Engineer: How does an antibody grip a largely helical surface where tyrosine rings lie among charged and polar side chains? The target is an endonuclease domain-containing protein from Phascolarctobacterium.

Target: MGFIEQNRDLLPYAKYLRKNMTKQEKHLWYDFLSKHRLKWYRQRIIGSYIVDFYCSKLKLVIEIDGGQHLQKNNLYCDNVRTLALQQEGIYVLRFMNSDIDYHFDYVCNEIEKNINERLEKCMDSISKKSPL

Starting Fv: VH: QVQLVQSGAEVKKPGSSVKVSCKASGGSFSKHAIHWVRQAPGQGLEWMGGIIAQFGQTDYNQRFKGRVTITADESTSTAYMELSSLRSEDTAVYYCARGKYPYYIKSPLDYWGQGTLVTVSS VL: DIVMTQTPLSLSVTPGQPASISCRSSQSQLDSDGPAFYHWYLQKPGQSPQLLIYFEENRFSGVPDRFSGSGSGTDFTLKISRVEAEDVGVYYCMQIIDNIITFGQGTKLEIK

The two are predicted to dock like this:
Amino acid sequence: MGFIEQNRDLLPYAKYLRKNMTKQEKHLWYDFLSKHRLKWYRQRIIGSYIVDFYCSKLKLVIEIDGGQHLQKNNLYCDNVRTLALQQEGIYVLRFMNSDIDYHFDYVCNEIEKNINERLEKCMDSISKKSPL
Amino acid sequence: QVQLVQSGAEVKKPGSSVKVSCKASGGSFSKHAIHWVRQAPGQGLEWMGGIIAQFGQTDYNQRFKGRVTITADESTSTAYMELSSLRSEDTAVYYCARGKYPYYIKSPLDYWGQGTLVTVSS
Amino acid sequence: DIVMTQTPLSLSVTPGQPASISCRSSQSQLDSDGPAFYHWYLQKPGQSPQLLIYFEENRFSGVPDRFSGSGSGTDFTLKISRVEAEDVGVYYCMQIIDNIITFGQGTKLEIK
């Protein structure tokens, strides 16, 4: 189950987003994800889309959406992107800026909860593929 | 190679409407936004609005609210801009331009049409 | 309303000399919906605008490396290290905020 192909034409865009992270993105990255036991990527290109944070091992995306502006990822129709990611087996976990600002411990706990759920499903899938 | 080819110059009377076309070739049409930008003689660039054909989603400059209608036809890879209730101040070159990245709003405009002169005179 | 202010509005340059054009936004995007998105265009005499620099510092295909861009916050700069005759025209900065495109008023570059 290797890497999902990246559209390299998006590299300048992804680089710009990494250089210009929001306060909330910096908080989640530097205070939790960059220190995490699992490898996380920021502003990762997946196919023709850029996601805020990605764990390739679990195919888990984390996104931080700005309050009343649900187009934080700057897409015309985010449903198309979400469906495309889901077809690749990727799960998207979303938080608001206010969750990061005022409920950071809850955010971290929800991420760990979803990590554990994804790990459990991965173990069940391996067991079913190799029964003996 | 992406190309945007616009309809020809038009001369219009005040109070009438104009509809300018922009045909795309050499690349994907429906997934990229098409924007309309005008330039009055001796003046700068003014954004009018844009459309992404796959979703029919439009965005308009509020300065043109109620006078501009932007549409697209996926089957012909053509975008249209219609400006109604024309005034002499609407005399300008009208450009179409394409957003570089499919689906992304914050794209630079990588390819431009040749421009369409619309002259409004009594 | 967001205003993009370019300075200078006109620039006369001896061939081979550097040129610098500044663009300032009246509003910081970093406070509202993430990073600022700034792009630069050149309109040569009698031509359509063409993309030069996008996302602050990236040169579009075919743009010579004498063109460079930089910026911080609401202040952005386009530089030409050695101006050539083919560089004449009007330069525009562009910003996109909340699906709204705003252009600067333009900077006319001429050869002395």

Analyst: Every structure and outcome here is a prediction from evaluating modelled interfaces, not a measurement. VH and VL are each numbered sequentially.

Engineer: What does VH K100T + VL Y38M + VL Y54K do?

Analyst: Predicted affinity is far lower. Originally, VH Lys100 forms a salt bridge with target Asp9, VL framework residue Tyr54 rests on target Pro12, and VL Tyr38 grazes target Tyr16. The variant cannot be placed reliably, so its contacts are unknown.

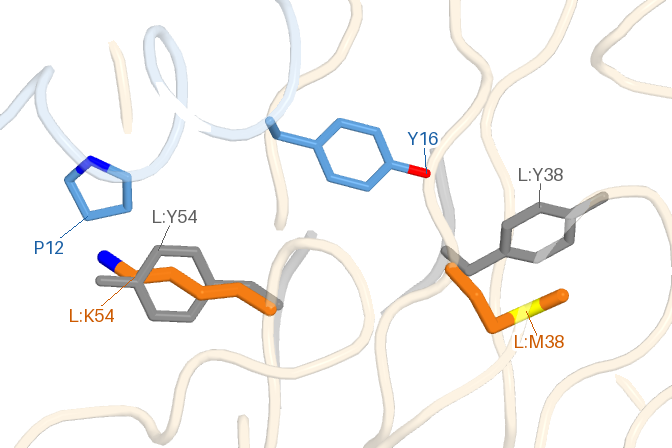
VL Y54K + Y38M near target Pro12 and Tyr16, with old side chains gray, new ones orange and target residues blue. Throughout, dashed lines are the polar contacts of just the one model drawn; a bond that most other predictions lack is treated as absent in the text.

Engineer: And VH Y103Q + VL G34Y + VL N58K?

Analyst: The modelled interaction gets much weaker, with no dependable structure. In the baseline, VH Tyr103 lies against target Tyr49, VL Asn58 meets target Pro12, and VL Gly34 brushes target Thr22. A ring may not fit where that glycine sits.

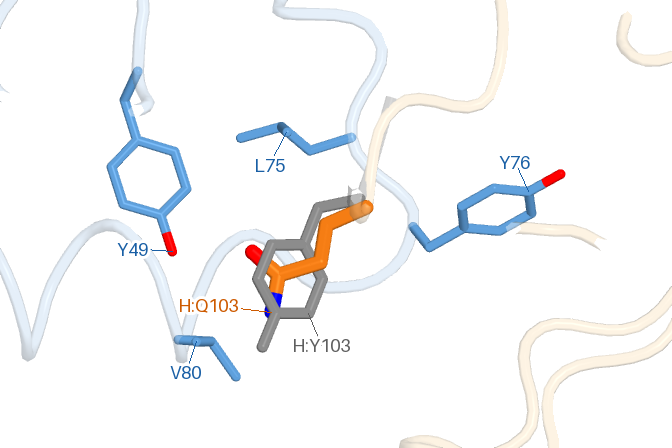
VH Y103Q beside target Tyr49, Tyr76 and Val80.

Engineer: What about VH K100E + Y103F + Y104R, all in CDR-H3?

Analyst: That is computed to be highly unfavorable. VH Tyr104 normally packs against target Tyr13 and hydrogen-bonds to the target's Ile50 backbone. The new geometry is uncertain, but losing that ring and putting an acid near target Asp9 are plausible costs.

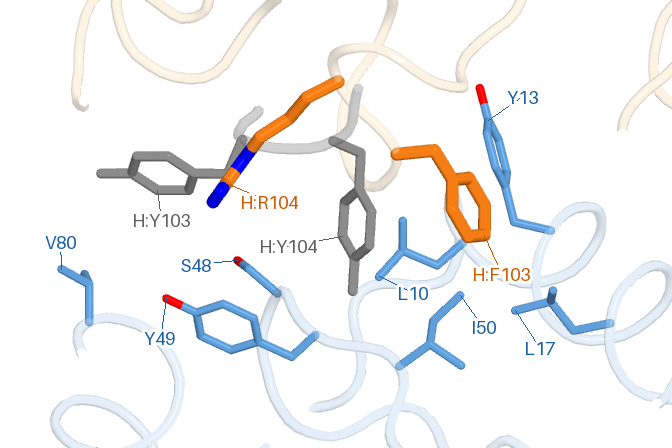
VH Y104R + Y103F among target Tyr13, Tyr49 and Ile50.

Engineer: How does VH H35Y + VL N58M + VL D98T fare?

Analyst: It is far inferior by the score. Of the original residues, only VL Asn58 steadily touches the target, at Pro12. With no trustworthy pose, the contacts leave this loss unexplained.

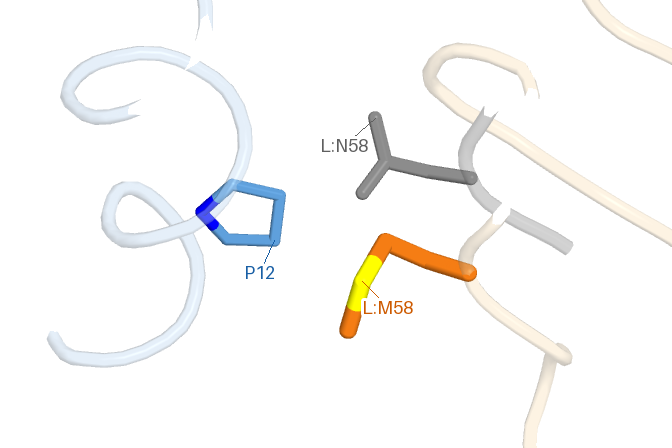
VL N58M next to target Pro12.

Engineer: And VH Y101W + VL E56W + VL D98Y?

Analyst: The predicted effect is strongly negative. VH Tyr101 nestles among target Asp9, Leu10 and Tyr13, hydrogen-bonding to the Asp9 backbone, while VL Glu56 pairs with target Lys19. Tryptophans may crowd these sites, though the variant's placement is unresolved.

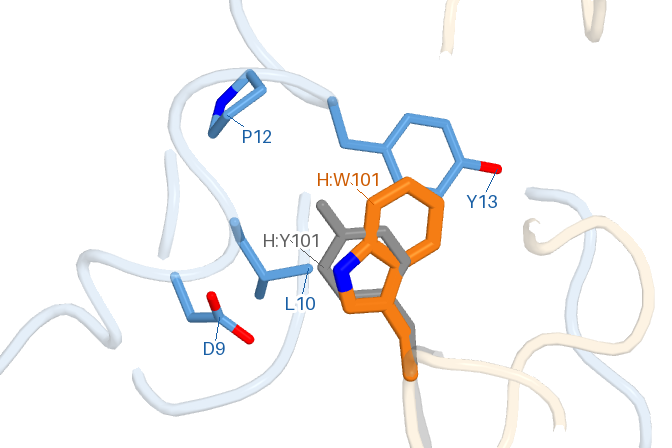
VH Y101W among target Asp9, Leu10 and Tyr13.

Engineer: What comes of VH F55M + VL D33G + VL E56I?

Analyst: Predicted affinity is higher, and this becomes the baseline. VH Met55 covers target Tyr76, Cys77 and Val80, as phenylalanine does, and VL Gly33 skims target Thr22. VL Ile56 keeps the packing on target Tyr16 but gives up the Lys19 salt bridge, which VL Glu57 takes over in a shifted pose. Shedding acidic side chains may help, but no mutation is isolated.

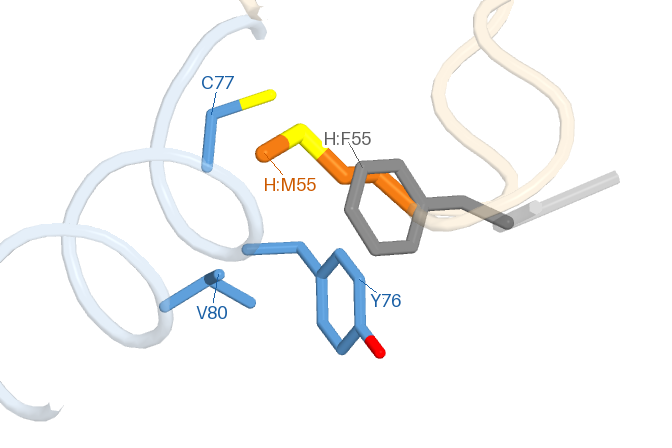
VH F55M against target Tyr76, Cys77 and Val80.

Engineer: From there, VH M55Y + VH Y103H + VL F55Y?

Analyst: The modelled interaction gets weaker. VH Tyr55 loses touch with target Tyr76, as does VH Gln57 with target Cys77. VH His103 adds a hydrogen bond to target Ser48, and VL Tyr55 retains target Pro12, Tyr13 and Tyr16. The lost packing may outweigh the new bond.

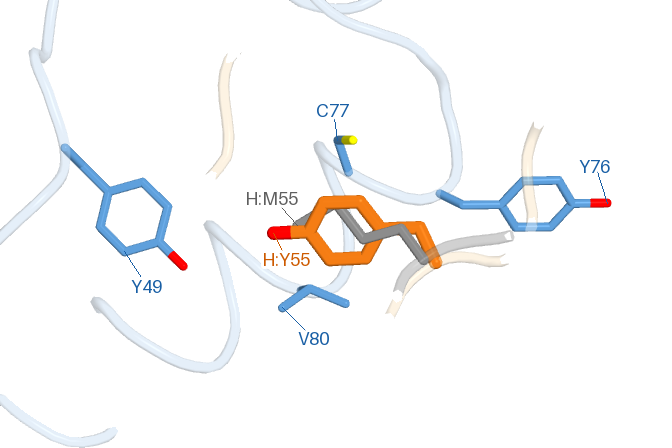
VH M55Y near target Tyr49, Tyr76, Cys77 and Val80.

Engineer: What about VH Y101H + VL Y38D + VL Y54E?

Analyst: Predicted affinity is much lower, and no credible pose emerges. The step replaces tyrosines that meet target Pro12, Tyr13 and Tyr16 with smaller polar or acidic groups, probably poor partners for those rings.

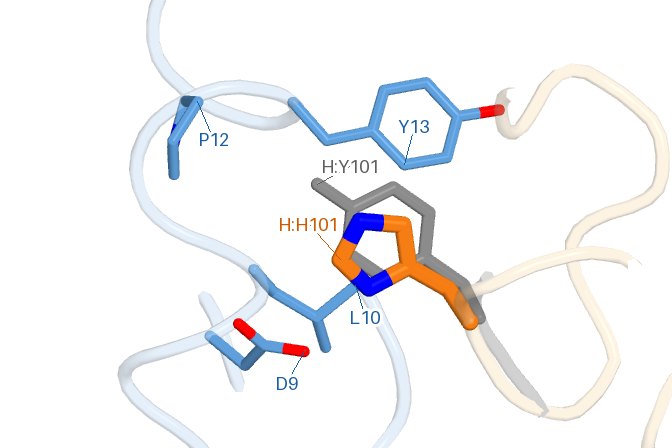
VH Y101H beside target Asp9, Leu10 and Tyr13.

Engineer: And VH Q57L + VL Y38I + VL Y54M?

Analyst: It is computed to be very unfavorable. Baseline VH Gln57 touches target Asn73 and Cys77 and hydrogen-bonds to Asn74, a bond leucine's side chain cannot make. The new contacts are uncertain, but hydrophobicity alone may not substitute for the VL tyrosines.

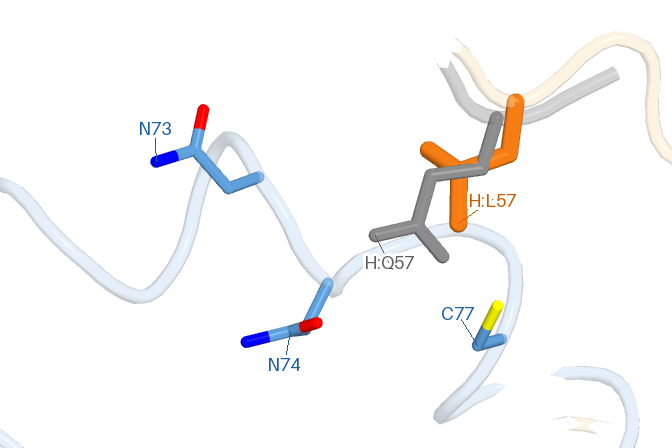
VH Q57L near target Asn73, Asn74 and Cys77.

Engineer: How about VH M55Y + VL A36S + VL F60E?

Analyst: That is far inferior by the score, which the contacts hardly explain. VH Tyr55 keeps methionine's partners, VL Ser36 preserves the backbone hydrogen bond to target Tyr16, and VL position 60 has no steady contact either way. Elsewhere, VH Tyr104 loses its packing with target Tyr49.

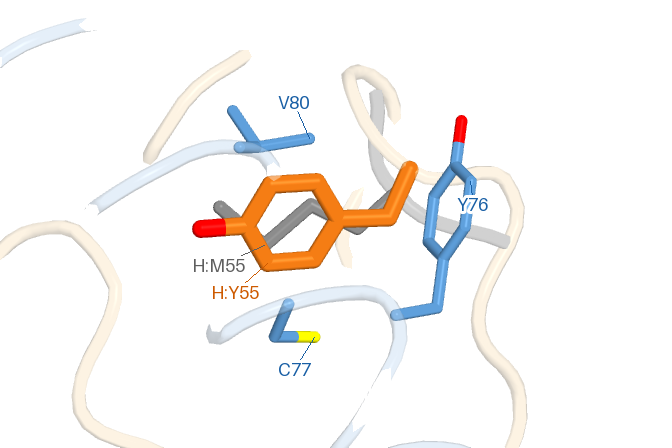
VH M55Y beside target Tyr76, Cys77 and Val80.

Engineer: What does VH K106H do alone?

Analyst: The predicted effect is positive, so it joins the baseline. The lysine only grazes target Tyr13, and histidine makes no lasting contact. VL Gln29 gains a hydrogen bond to the target's Asn20 backbone, while VH Gln57 loses its bond to target Asn74. The benefit is presumably indirect, through loop shape or charge.

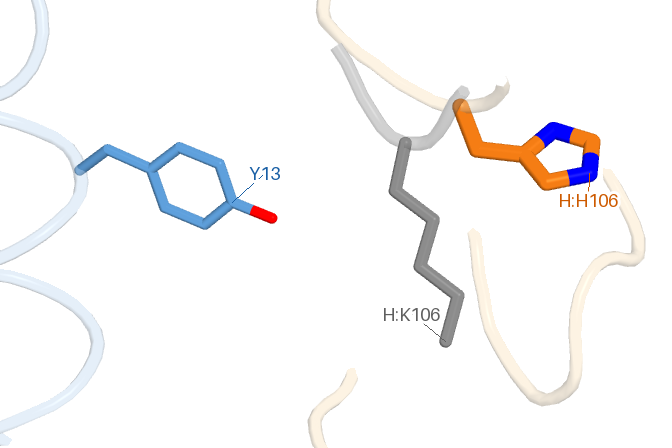
VH K106H near target Tyr13.

Engineer: And VH K100E + VL G33D + VL N58T?

Analyst: The modelled interaction gets far weaker, without a reliable pose. Glutamate reverses the charge that pairs with target Asp9, and aspartate adds bulk and charge where VL Gly33 skirts target Thr22, Gly66 and Asn97. Either could hurt. VL Asn58 only brushes target Pro12 beforehand.

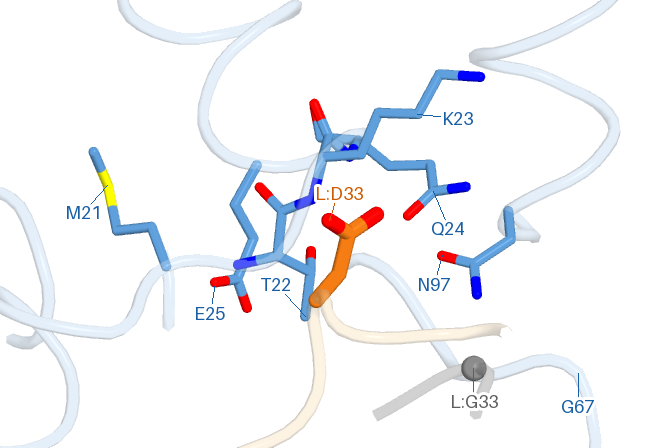
VL G33D among target Thr22, Glu25, Gly67 and Asn97.

Engineer: What follows from VH Y101S + VH Y103F + VL Y38L?

Analyst: Predicted affinity is sharply lower. The arrangement is undetermined, but serine seems too small to fill the place of VH Tyr101 against target Leu10 and Tyr13. The other mutations may contribute.

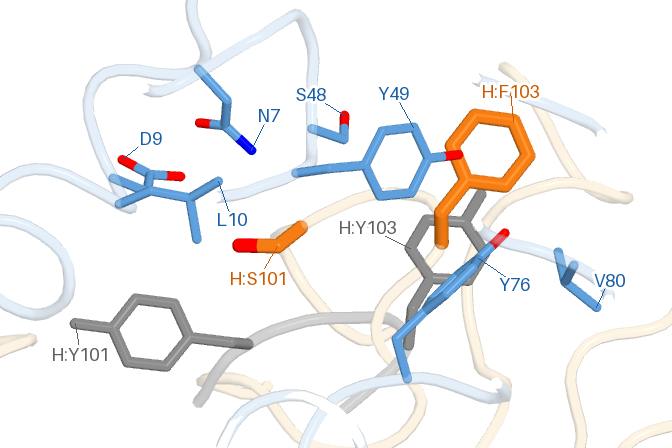
VH Y103F + Y101S near target Asp9, Leu10, Ser48 and Tyr49.

Engineer: And VH D59Q + Y103A + I105L?

Analyst: Predicted affinity is about unchanged, so the baseline stays. VH Ala103 still meets target Tyr49, though no longer Ser48. VH Gln59 makes only glancing contacts, and VH Leu105 no steady ones. New hydrogen bonds, from VH Thr58 to target Asn73 and VH Tyr104 to target Arg81, may offset the missing ring.

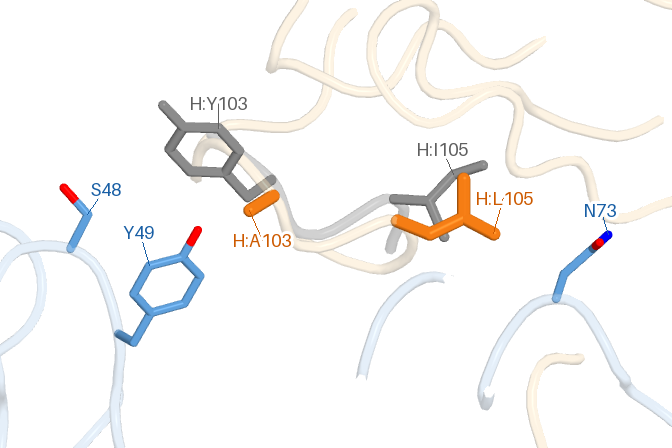
VH Y103A + I105L beside target Ser48, Tyr49 and Asn73.

Engineer: What about VH Y103R + VH I105T + VL Y54F?

Analyst: The predicted effect is negative. VH Arg103 stays against target Tyr49 and hydrogen-bonds to Ser48, VL Phe54 still covers target Pro12, and VH position 105 remains without steady contact. Nothing there clearly explains the decline.

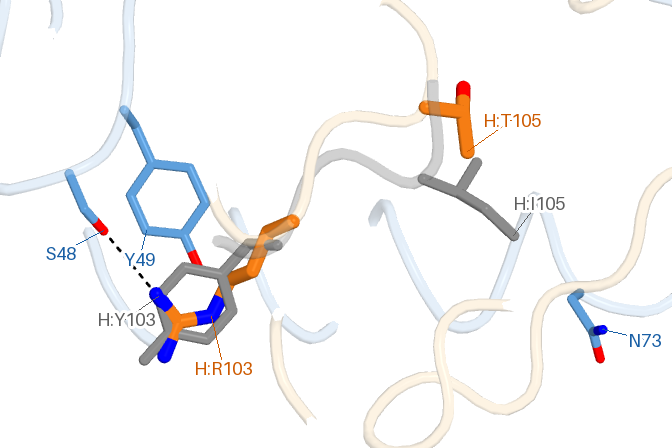
VH Y103R + I105T near target Ser48, Tyr49 and Asn73.

Engineer: How does VH M55F + VH I105F + VL P35Y fare?

Analyst: The modelled interaction gets stronger, and all three carry forward. Where VL Pro35 meets just target Leu17, tyrosine also lies along Asn20, Thr22 and Glu25, hydrogen-bonding to Glu25 and Gln43. A hydroxyl-tipped ring plausibly suits this mixed patch, but the credit cannot be separated. VH Phe55 spans target Tyr76, Cys77 and Val80, where methionine by now holds only Val80, and VH Phe105 grazes target Asn74. VL Gly33 also gains a backbone-to-backbone hydrogen bond with target Gly67.

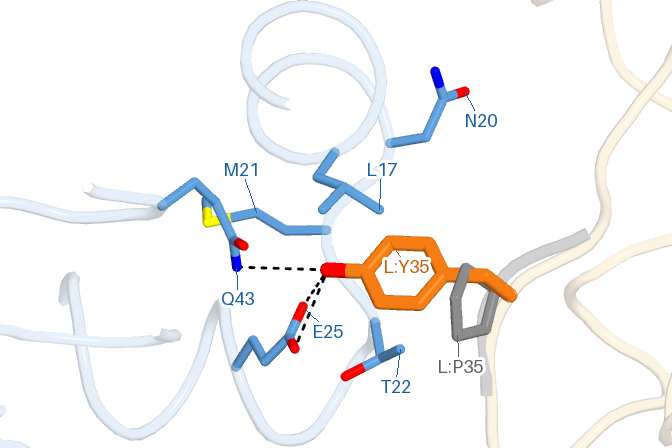
VL P35Y among target Leu17, Asn20, Thr22, Glu25 and Gln43.

Engineer: And VL F37I?

Analyst: The predicted effect is roughly neutral, and phenylalanine stays. Its ring presses on target Tyr13, Tyr16 and Leu17, whereas isoleucine just reaches the tyrosines. The hydrogen bonds from VH Asp59 to target Asn73 and VL Gly33 to target Gly67 also disappear. The contacts do not explain this tolerance.

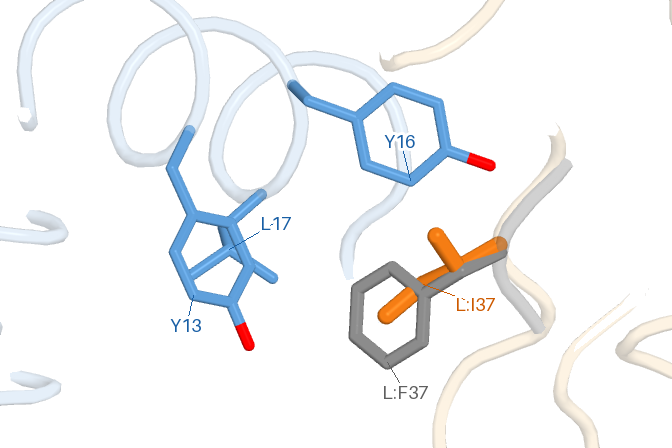
VL F37I against target Tyr13, Tyr16 and Leu17.

Engineer: Which design is best overall?

Analyst: The one carrying VH I105F + K106H and VL D33G + P35Y + E56I, with VH position 55 back at phenylalanine. It is far superior to the start by the score, and its interface is confidently predicted.

Its sequence: VH: QVQLVQSGAEVKKPGSSVKVSCKASGGSFSKHAIHWVRQAPGQGLEWMGGIIAQFGQTDYNQRFKGRVTITADESTSTAYMELSSLRSEDTAVYYCARGKYPYYFHSPLDYWGQGTLVTVSS VL: DIVMTQTPLSLSVTPGQPASISCRSSQSQLDSGGYAFYHWYLQKPGQSPQLLIYFIENRFSGVPDRFSGSGSGTDFTLKISRVEAEDVGVYYCMQIIDNIITFGQGTKLEIK

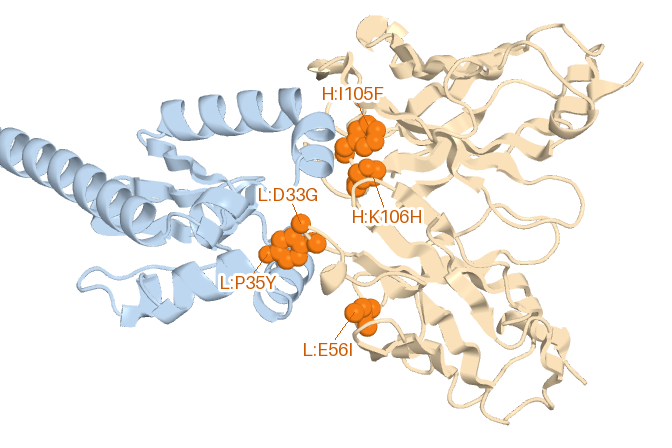
The final complex, with target pale blue, binder pale orange and side chains differing from the start as orange spheres.

Engineer: So what does this target want from a binder?

Analyst: The predictions favor aromatic and hydrophobic cover for the target helix bearing Pro12, Tyr13 and Tyr16, supplied by VH Tyr101 and Tyr104 and VL Tyr54, Phe55 and Ile56. The preferred design also sets VH Phe55 against target Tyr76, Cys77 and Val80, points VL Tyr35 toward target Glu25 and Gln43, and keeps VL position 33 small. Histidine is favored over lysine at VH 106, the only gain traced to a single mutation. VH 103 and VL 37 can tolerate some smaller side chains.

The predictions argue against replacing VH Tyr101, VL Tyr38 or VL Tyr54, against an acid at VH 100 near target Asp9, and against tyrosine at VH 55. Those cautions all come from combined mutations, so each remains an inference.